# Mutating a nanobody against an EthD domain-containing protein

The target was an EthD domain-containing protein from Coleophoma. Its modelled binding site combined a helical surface with neighbouring strands and loops. All structures and binding outcomes described here were computed, not measured.

Target sequence: MGVQMVVTIWRKDGMSREEFIDYWTKIHAPKLMNSVPALKKYVTKYTQHPLKSVETTSSEEPDGVAVFTADSKEDLDMVFQSKEFFEHVAPDNENYVKEMKTIILSDDEMVTVYERDPK

Starting nanobody: QVQLVESGGGSVQAGGSLRLSCAASGSTLSNYVMGWFRQAPGKEREGVAALFARGGNTYYADSVKGRFTVSLDNAKNTVYLQMNSLKPEDTALYYCAAGSAYLWNPFRPSQYDYWGQGTQVTVSA

Predicted starting complex, target first:
């Protein structure tokens, strides 16, 4: 049983999507991995999903999705409510983020509609 | 769906103490981040303290660290801000706010969904 924290991200005004993706993947993610010791202890998978839609001047389109997998909500709390996260990582969001929105998906609340049997 | 009502504001001499209360109704606070904000005349609203109700972690703006303490009484569904060693620059309208437990910046007002109407704190020199 597990959970996924799904973070939808909109890039900072005046930043191109390419600049956002470069900063997010090459600057921000390493800062998160290096500054928050709890992350590797409690998060089992972290993926970044750049969204390659048609470029627009509209700020309504999201630019990326981050997904953090963990065994429980409490494990996510150990990371994203930690002192190290708010001291080192959250301030860095001001350099490339306009807005973030977070949802939590729980395997306890999942309804499987189809799954291919393992070979 | 959450209503927040602040109380406990007032006037005090520099060096004094006040305790602000934020009573919540409509939902329990156990899944929220509770924030205290303040706004002095002519200034932007600024974050002062935050409490993550799950886990109990607290965070403070540098200007108040060591002087202010945020706490939660789950039985009363009430958040407190104990303010000690008050200075004239602490004079402001103080607001309580509630937001998602997974907000990414607890000192950013746009991160909070529910707001009280504020309680005035005035600190005389």
């Amino acid at each position: 049983m597990g959970v996924q924290m799904v973070v939808t991200i909109w890039r900072k005004d005046g930043m191109s999507r390419e600049e956002f993706i470069d900063y997010w993947t090459k600057i921000h993610a390493p800062k998160l991995m290096n500054s928050v010791p709890a992350l590797k202890k409690y998060v089992t998978k972290y993926t970044q999903h750049p969204l390659k839609s048609v470029e627009t001047t509209s700020s309504e389109e999201p630019d990326g999705v981050a997904v953090f997998t963990a065994d429980s909500k409490e494990d996510l709390d150990m990371v994203f409510q930690s002192k190290e996260f708010f001291e080192h990582v959250a301030p860095d969001n001001e350099n490339y983020v306009k807005e973030m929105k977070t949802i939590i998906l729980s395997d306890d609340e999942m309804v499987t509609v189809y799954e291919r049997d393992p070979k | 769906q959450v209503q927040l009502v602040e109380s406990g504001g007032g006037s005090v001499q520099a060096g004094g103490s006040l305790r602000l209360s934020c009573a919540a109704s409509g939902s329990t606070l156990s899944n929220y981040v509770m924030g205290w904000f303040r706004q002095a005349p002519g200034k932007e609203r600024e974050g002062v303290a935050a409490l993550f109700a799950r886990g109990g972690n607290t965070y403070y703006a540098d200007s108040v660290k060591g002087r202010f303490t945020v706490s939660l009484d789950n039985a009363k569904n009430t958040v407190y801000l104990q303010m000690n060693s008050l200075k004239p620059e602490d004079t402001a309208l103080y607001y309580c706010a509630a937001g998602s437990a997974y907000l990414w910046n607890p000192f950013r007002p746009s991160q909070y969904d529910y707001w009280g109407q504020g309680t005035q704190v005035t600190v005389s020199a």

Each chain is numbered sequentially, without antibody conventions. Initially, the binder's CDR2 loop met target Q81, S82 and F86. In CDR3, Y102 lay against the target's strands, W104 rested on target N93, V97 and M100, and N105 and R108 engaged target E94. Each round mutated the incumbent, the best binder so far.

## 1. F52S, G55L and A101H

Together, F52S, G55L and A101H raised predicted affinity and were carried forward. In CDR2, serine gave up the phenylalanine's contact with target F86 but hydrogen-bonded to target Q81. Leucine reached target M78 and Q81, where glycine had made no lasting contact. In CDR3, histidine exchanged a backbone hydrogen bond to target Q81 for a bond to target D77, and lay against both. Fuller coverage of the helix probably helped, although no mutation was tested alone.

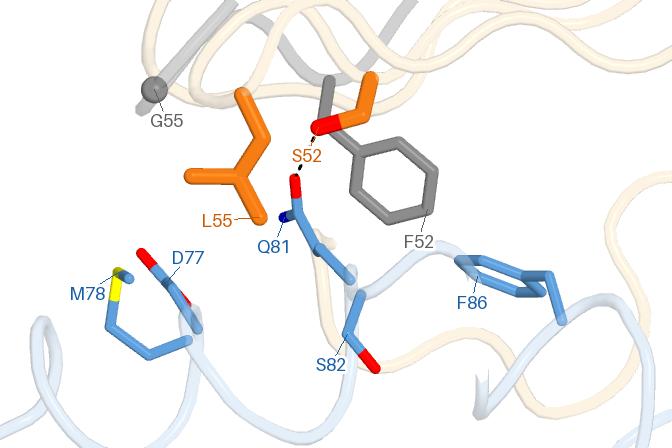
F52S and G55L near target M78, Q81 and F86, with old side chains gray, new ones orange and target residues blue. Dashes in these pictures mark polar contacts in a single prediction; the description keeps to bonds found in a majority of the models.

## 2. S52N, Y102Q and W104S

With S52N, Y102Q and W104S included, the binder was expected to fall far short of the incumbent. No reliable pose emerged. Binder Y102 had covered target M5, L76 and I104, and binder W104 had covered target N93, V97, E99 and M100. Smaller polar residues presumably could not replace those broad aromatic surfaces.

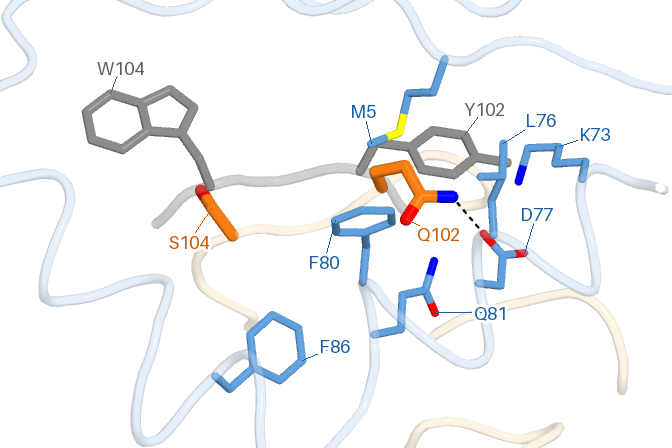
Y102Q and W104S with target M5, K73, L76 and D77.

## 3. N57R, L103G and S110Y

The sequence containing N57R, L103G and S110Y was predicted to bind far more loosely, and its placement was uncertain. Binder N57 had hydrogen-bonded to the target's Q81 backbone and touched its K83, so arginine may have introduced repulsion. Binder L103 and S110 had only grazed the target.

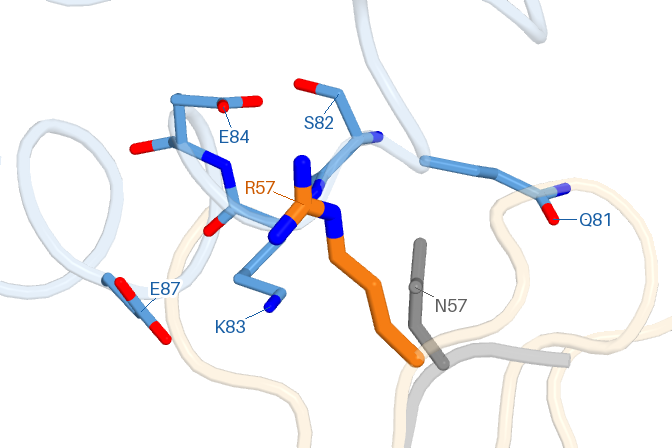
N57R, superimposed on the earlier design's pose, near target Q81, S82 and K83.

## 4. L55I, H101Y and R108M

Relative to the incumbent, L55I, H101Y and R108M lowered computed affinity. Isoleucine kept contact with target Q81 but lost M78, and tyrosine rested on target K73 and D77 without histidine's hydrogen bond. Uncharged methionine forfeited the salt bridge to target E94 and the bond to the target's K98 backbone. These polar losses plausibly contributed.

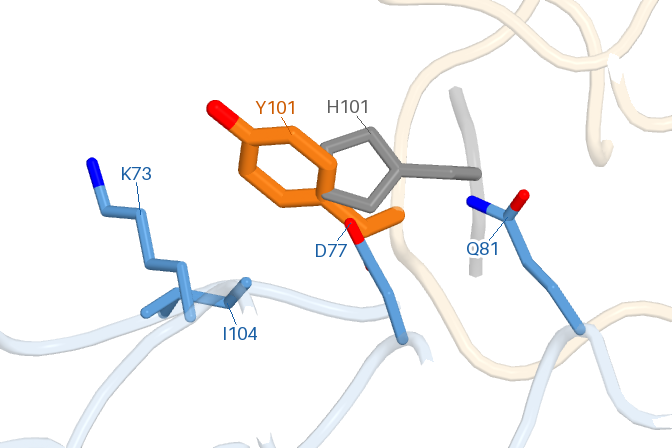
H101Y beside target K73, D77, Q81 and I104.

## 5. V33S, L103V and W104H

Carrying V33S, L103V and W104H, the binder was predicted to underperform the incumbent severely. It could not be placed confidently. In CDR1, V33 had touched target Q81, but the likelier cost lay in CDR3, where histidine offered less hydrophobic surface than tryptophan to target V97 and M100.

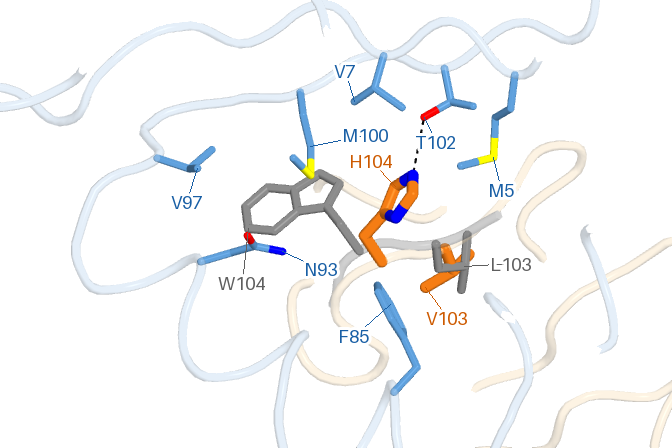
W104H and L103V near target F85, N93, V97 and M100.

## 6. S52N, R54F and P106I

Modelled binding was looser with S52N, R54F and P106I, and the pose was unresolved. Phenylalanine removed the charge that had paired binder R54 with target D77. The other mutations may have disturbed the serine's hydrogen bond to target Q81 and the proline's fit against target F86.

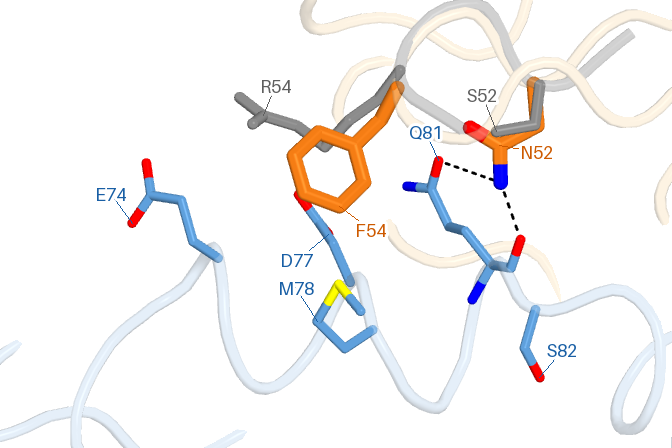
R54F and S52N near target E74, D77 and Q81.

## 7. R54Q, L55K and S110D

The combination of R54Q, L55K and S110D reduced predicted affinity. Glutamine only brushed target D77, losing the salt bridge, while lysine lay along target D77 and M78 and left Q81. Aspartate found no stable partner, and binder V33 also lost target Q81. A weaker hold on this helix was a likely explanation.

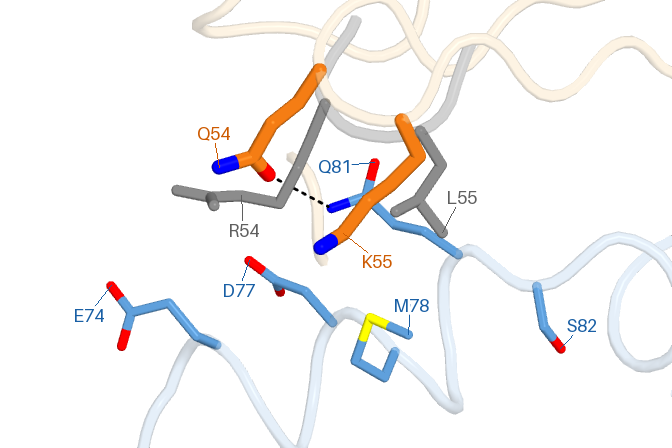
L55K and R54Q beside target D77, M78 and Q81.

## 8. S52L and W104L

With S52L and W104L present, the binder was expected to trail the incumbent. Binder L52 reached target F86 but could not reproduce serine's hydrogen bond to target Q81. Binder L104 retained target N93, V97 and M100 but lost E99, and binder N105 lost its bond to target E94. New contacts elsewhere in CDR2 apparently did not compensate.

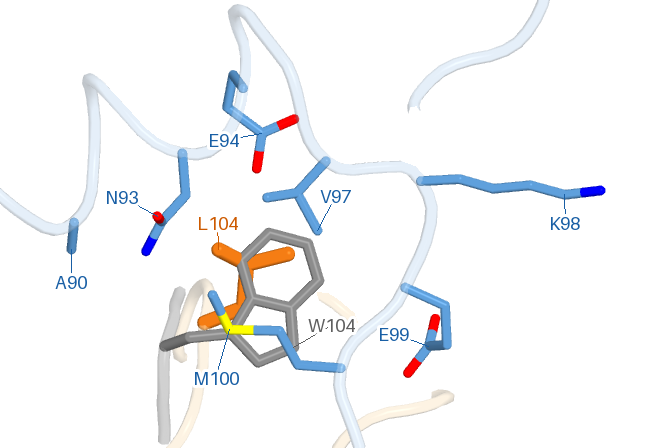
W104L among target N93, V97, E99 and M100.

## 9. Y59T and H101A

The sequence containing Y59T and H101A was predicted to bind more tightly and became the incumbent. Threonine kept the tyrosine's contact with target F86, which binder V33 and S52 now also reached. Alanine surrendered histidine's contacts with target D77 and Q81, so those were dispensable here. The smaller side chains may have let the binder settle more closely around target F86.

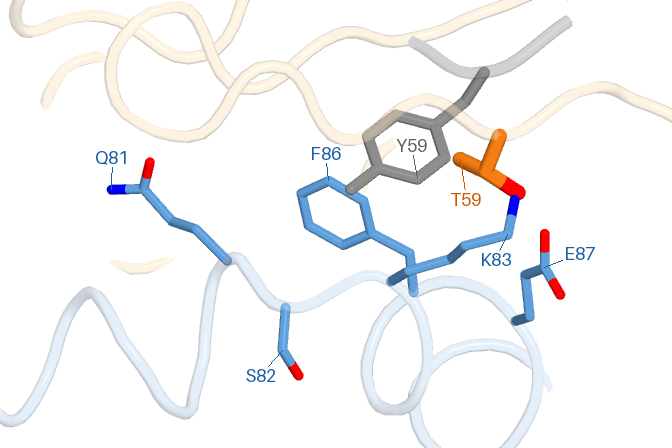
Y59T near target S82, K83 and F86.

## 10. L55T, P106L and S110W

Introducing L55T, P106L and S110W sharply lowered computed affinity. Threonine gained a hydrogen bond to the target's Q81 backbone but lost its hydrophobic M78. Leucine met target F86 without the proline's additional contact to target A90, and tryptophan engaged nothing consistently. The new bond seemed a poor exchange for the nonpolar packing.

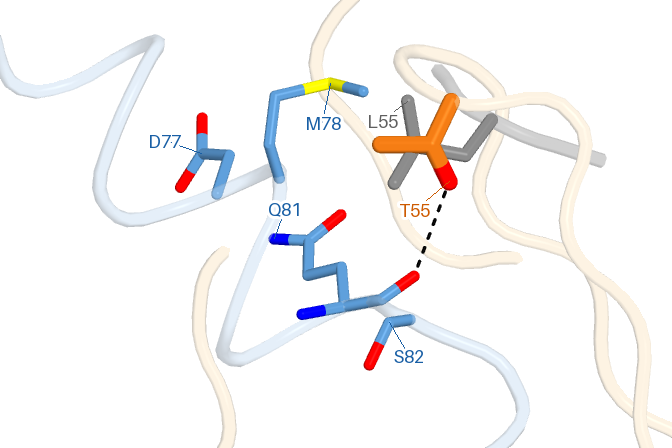
L55T beside target D77, M78 and Q81.

## 11. A101H, Y102I and L103G

With A101H, Y102I and L103G included, the binder was predicted to outbind the incumbent by a wide margin, and replaced it. Histidine now lay on the strand residues T102 and I104 of the target, rather than on the helix as in round 1. Isoleucine abandoned the tyrosine's contacts with target M5, K73 and I104, and both it and the glycine touched the target only lightly.

Elsewhere, the backbone of binder S100 hydrogen-bonded to target K73, binder W104 bonded to target E94, and binder N57 reached target F86. This suggested a rearranged CDR3, perhaps permitted by glycine's small size and flexibility. L103G had also appeared in round 3, however, so it did not ensure improvement regardless of context.

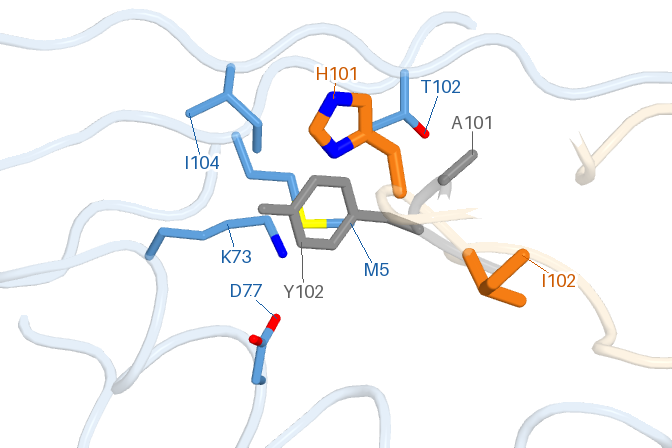
Y102I and A101H near target M5, K73, T102 and I104.

## 12. I102M and P106F

The sequence bearing I102M and P106F bound far more loosely in the prediction. Methionine merely grazed target F80. Phenylalanine touched target F85, F86 and A90, more than proline had, but binder W104 lost its bond to target E94 and binder N105 lost its hold on target A90. The larger ring may have displaced its neighbours.

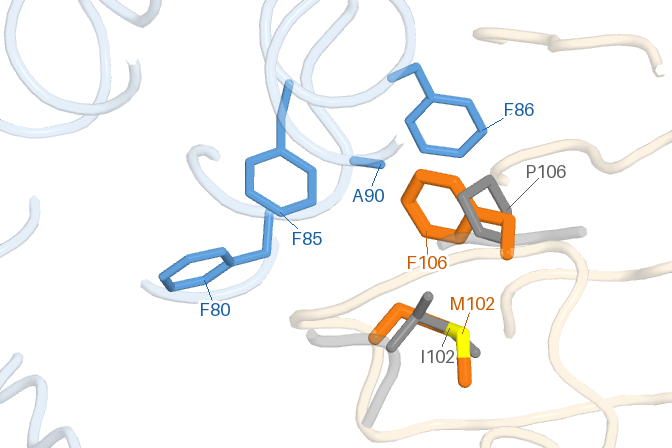
P106F and I102M beside target F80, F85, F86 and A90.

## 13. S52R, L55D and W104G

Predicted affinity fell steeply with S52R, L55D and W104G, and no dependable pose was found. Glycine removed the ring that had spanned target N93 and V97 through M100. In CDR2, a long arginine probably suited the space beside target Q81 poorly, as did a charged aspartate near target M78.

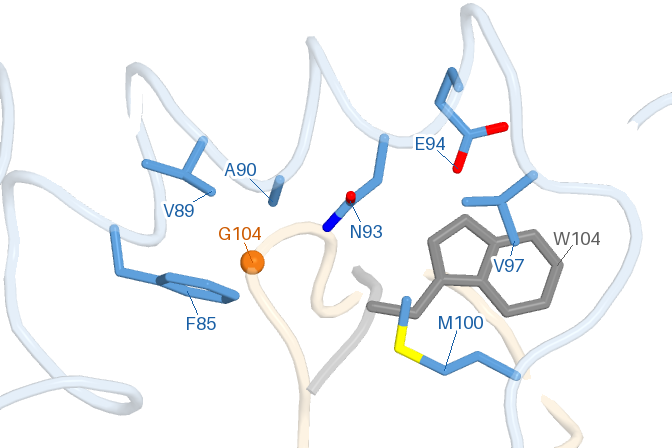
W104G, superimposed on the earlier design's pose, with target N93, E94, V97 and M100.

## 14. G103R and R108K

With G103R and R108K in place, the binder was expected to lag far behind the incumbent. Lysine preserved the salt bridge to target E94. Arginine contacted target M5, F80 and T102 and paired with target D77, but approached the like charge of target K73. Binder S100 lost its bond to that lysine and binder H101 left the strand, suggesting that the added bulk and charge unsettled the loop.

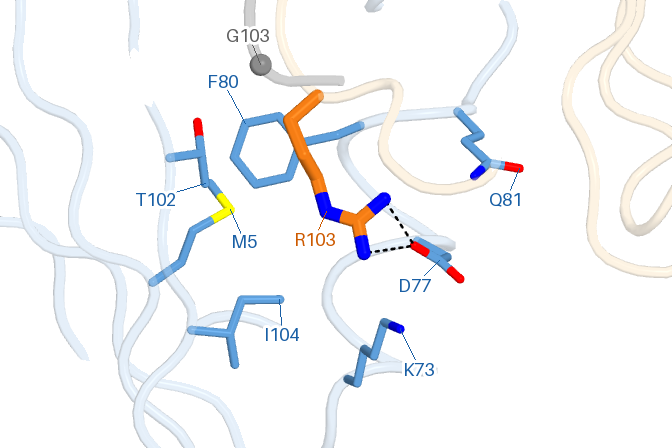
G103R among target M5, K73, D77, F80 and T102.

## 15. L55R and G103L

The sequence containing L55R and G103L was modelled as binding far more loosely, with no trustworthy placement. Leucine had occupied binder position 103 in earlier incumbents, but may no longer have fitted the altered loop. The charge introduced beside target M78 could equally have contributed.

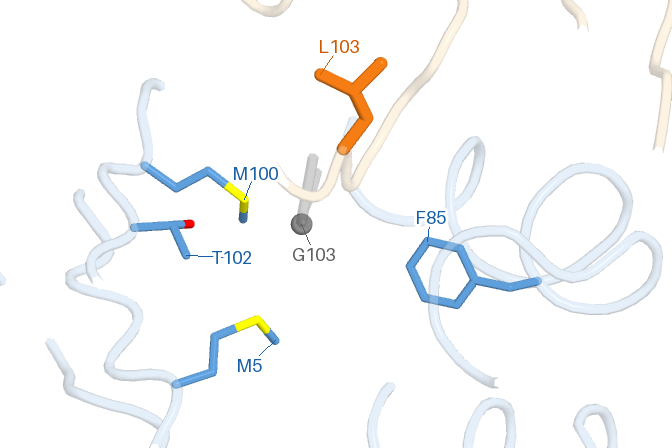
G103L near target M5, F85, M100 and T102.

## 16. Y32D, G103P and S110D

Relative to the incumbent, Y32D, G103P and S110D greatly reduced predicted affinity. The CDR1 aspartate only skimmed target Q81, and S110D removed a hydrogen bond to the acidic target E99. Proline brushed target F80, F85 and F86, while the links from binder S100, H101 and W104 to target K73, T102 and E94, respectively, disappeared. Its constrained backbone may have distorted CDR3.

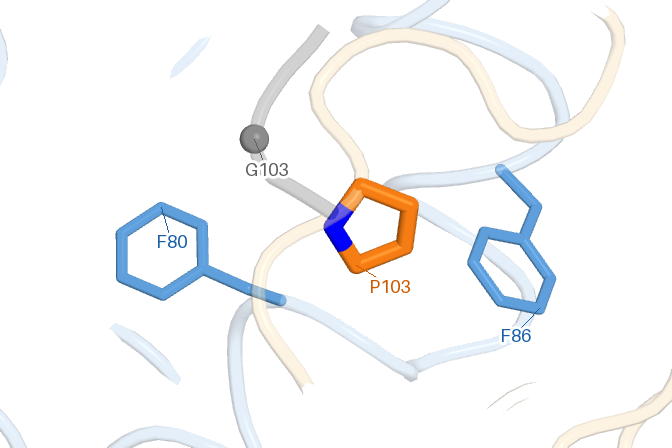
G103P near target F80 and F86, with the old binder superimposed on the new pose.

## 17. G103D and N105D

Carrying G103D and N105D, the binder was predicted to perform far below the incumbent. Binder N105 had hydrogen-bonded to the target's E94 and A90 backbone, whereas aspartate set a negative charge beside that glutamate. Binder D103 made only glancing contacts, binder H101 lost target T102, and binder W104 lost its links to target E94 and V97. Repulsion and loop displacement probably both mattered.

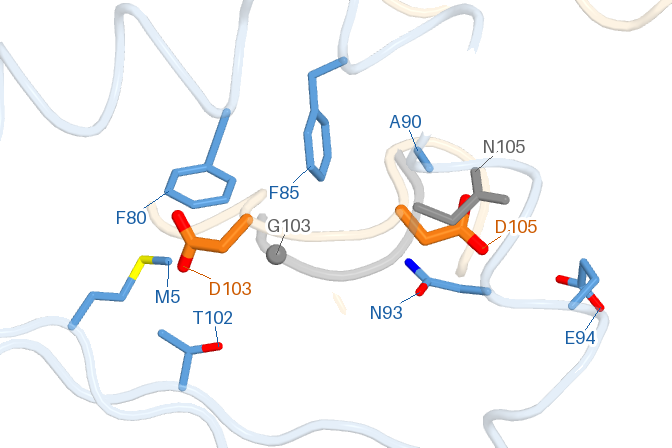
G103D and N105D near target F85, A90, E94 and T102.

## The final design and the target's preferences

The best design came from round 11. It carried F52S, G55L, Y59T, A101H, Y102I and L103G, and was predicted to bind far more tightly than the starting nanobody.

Final sequence: QVQLVESGGGSVQAGGSLRLSCAASGSTLSNYVMGWFRQAPGKEREGVAALSARLGNTTYADSVKGRFTVSLDNAKNTVYLQMNSLKPEDTALYYCAAGSHIGWNPFRPSQYDYWGQGTQVTVSA

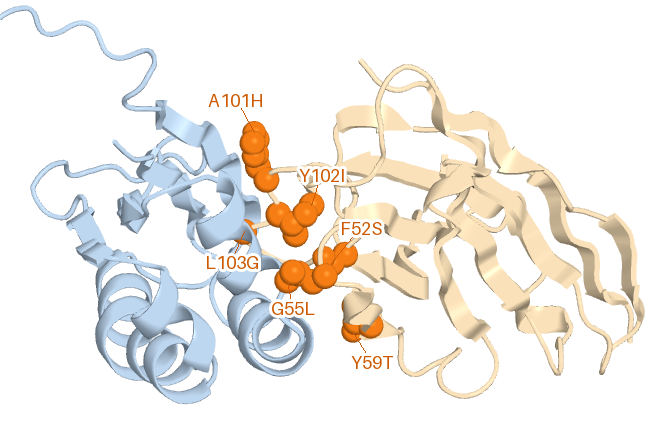
The final complex, with the target pale blue, the binder pale orange and side chains differing from the start as orange spheres.

Because mutations always came in groups, preferences at single positions remained inferences. Along the helical surface, the predictions favored a small hydrogen-bonding residue at binder position 52 for target Q81, arginine at 54 for target D77, and leucine at 55 for target M78. Binder N57 held the target's backbone, while the compact binder residues T59 and P106 met target F86.

In CDR3, they favored tryptophan at 104, spread across target N93 and V97 through M100, with neutral N105 and positive R108 both serving target E94. Histidine at binder position 101 reached the target's strand when accompanied by isoleucine at 102 and glycine at 103.

The predictions disfavored designs that shrank binder W104, replaced G103 in the final loop, enlarged P106, removed the charge at 54 or 108, or placed aspartate near target E94 or E99. New contacts did not pay when they came at the expense of the final loop's existing hydrogen bonds.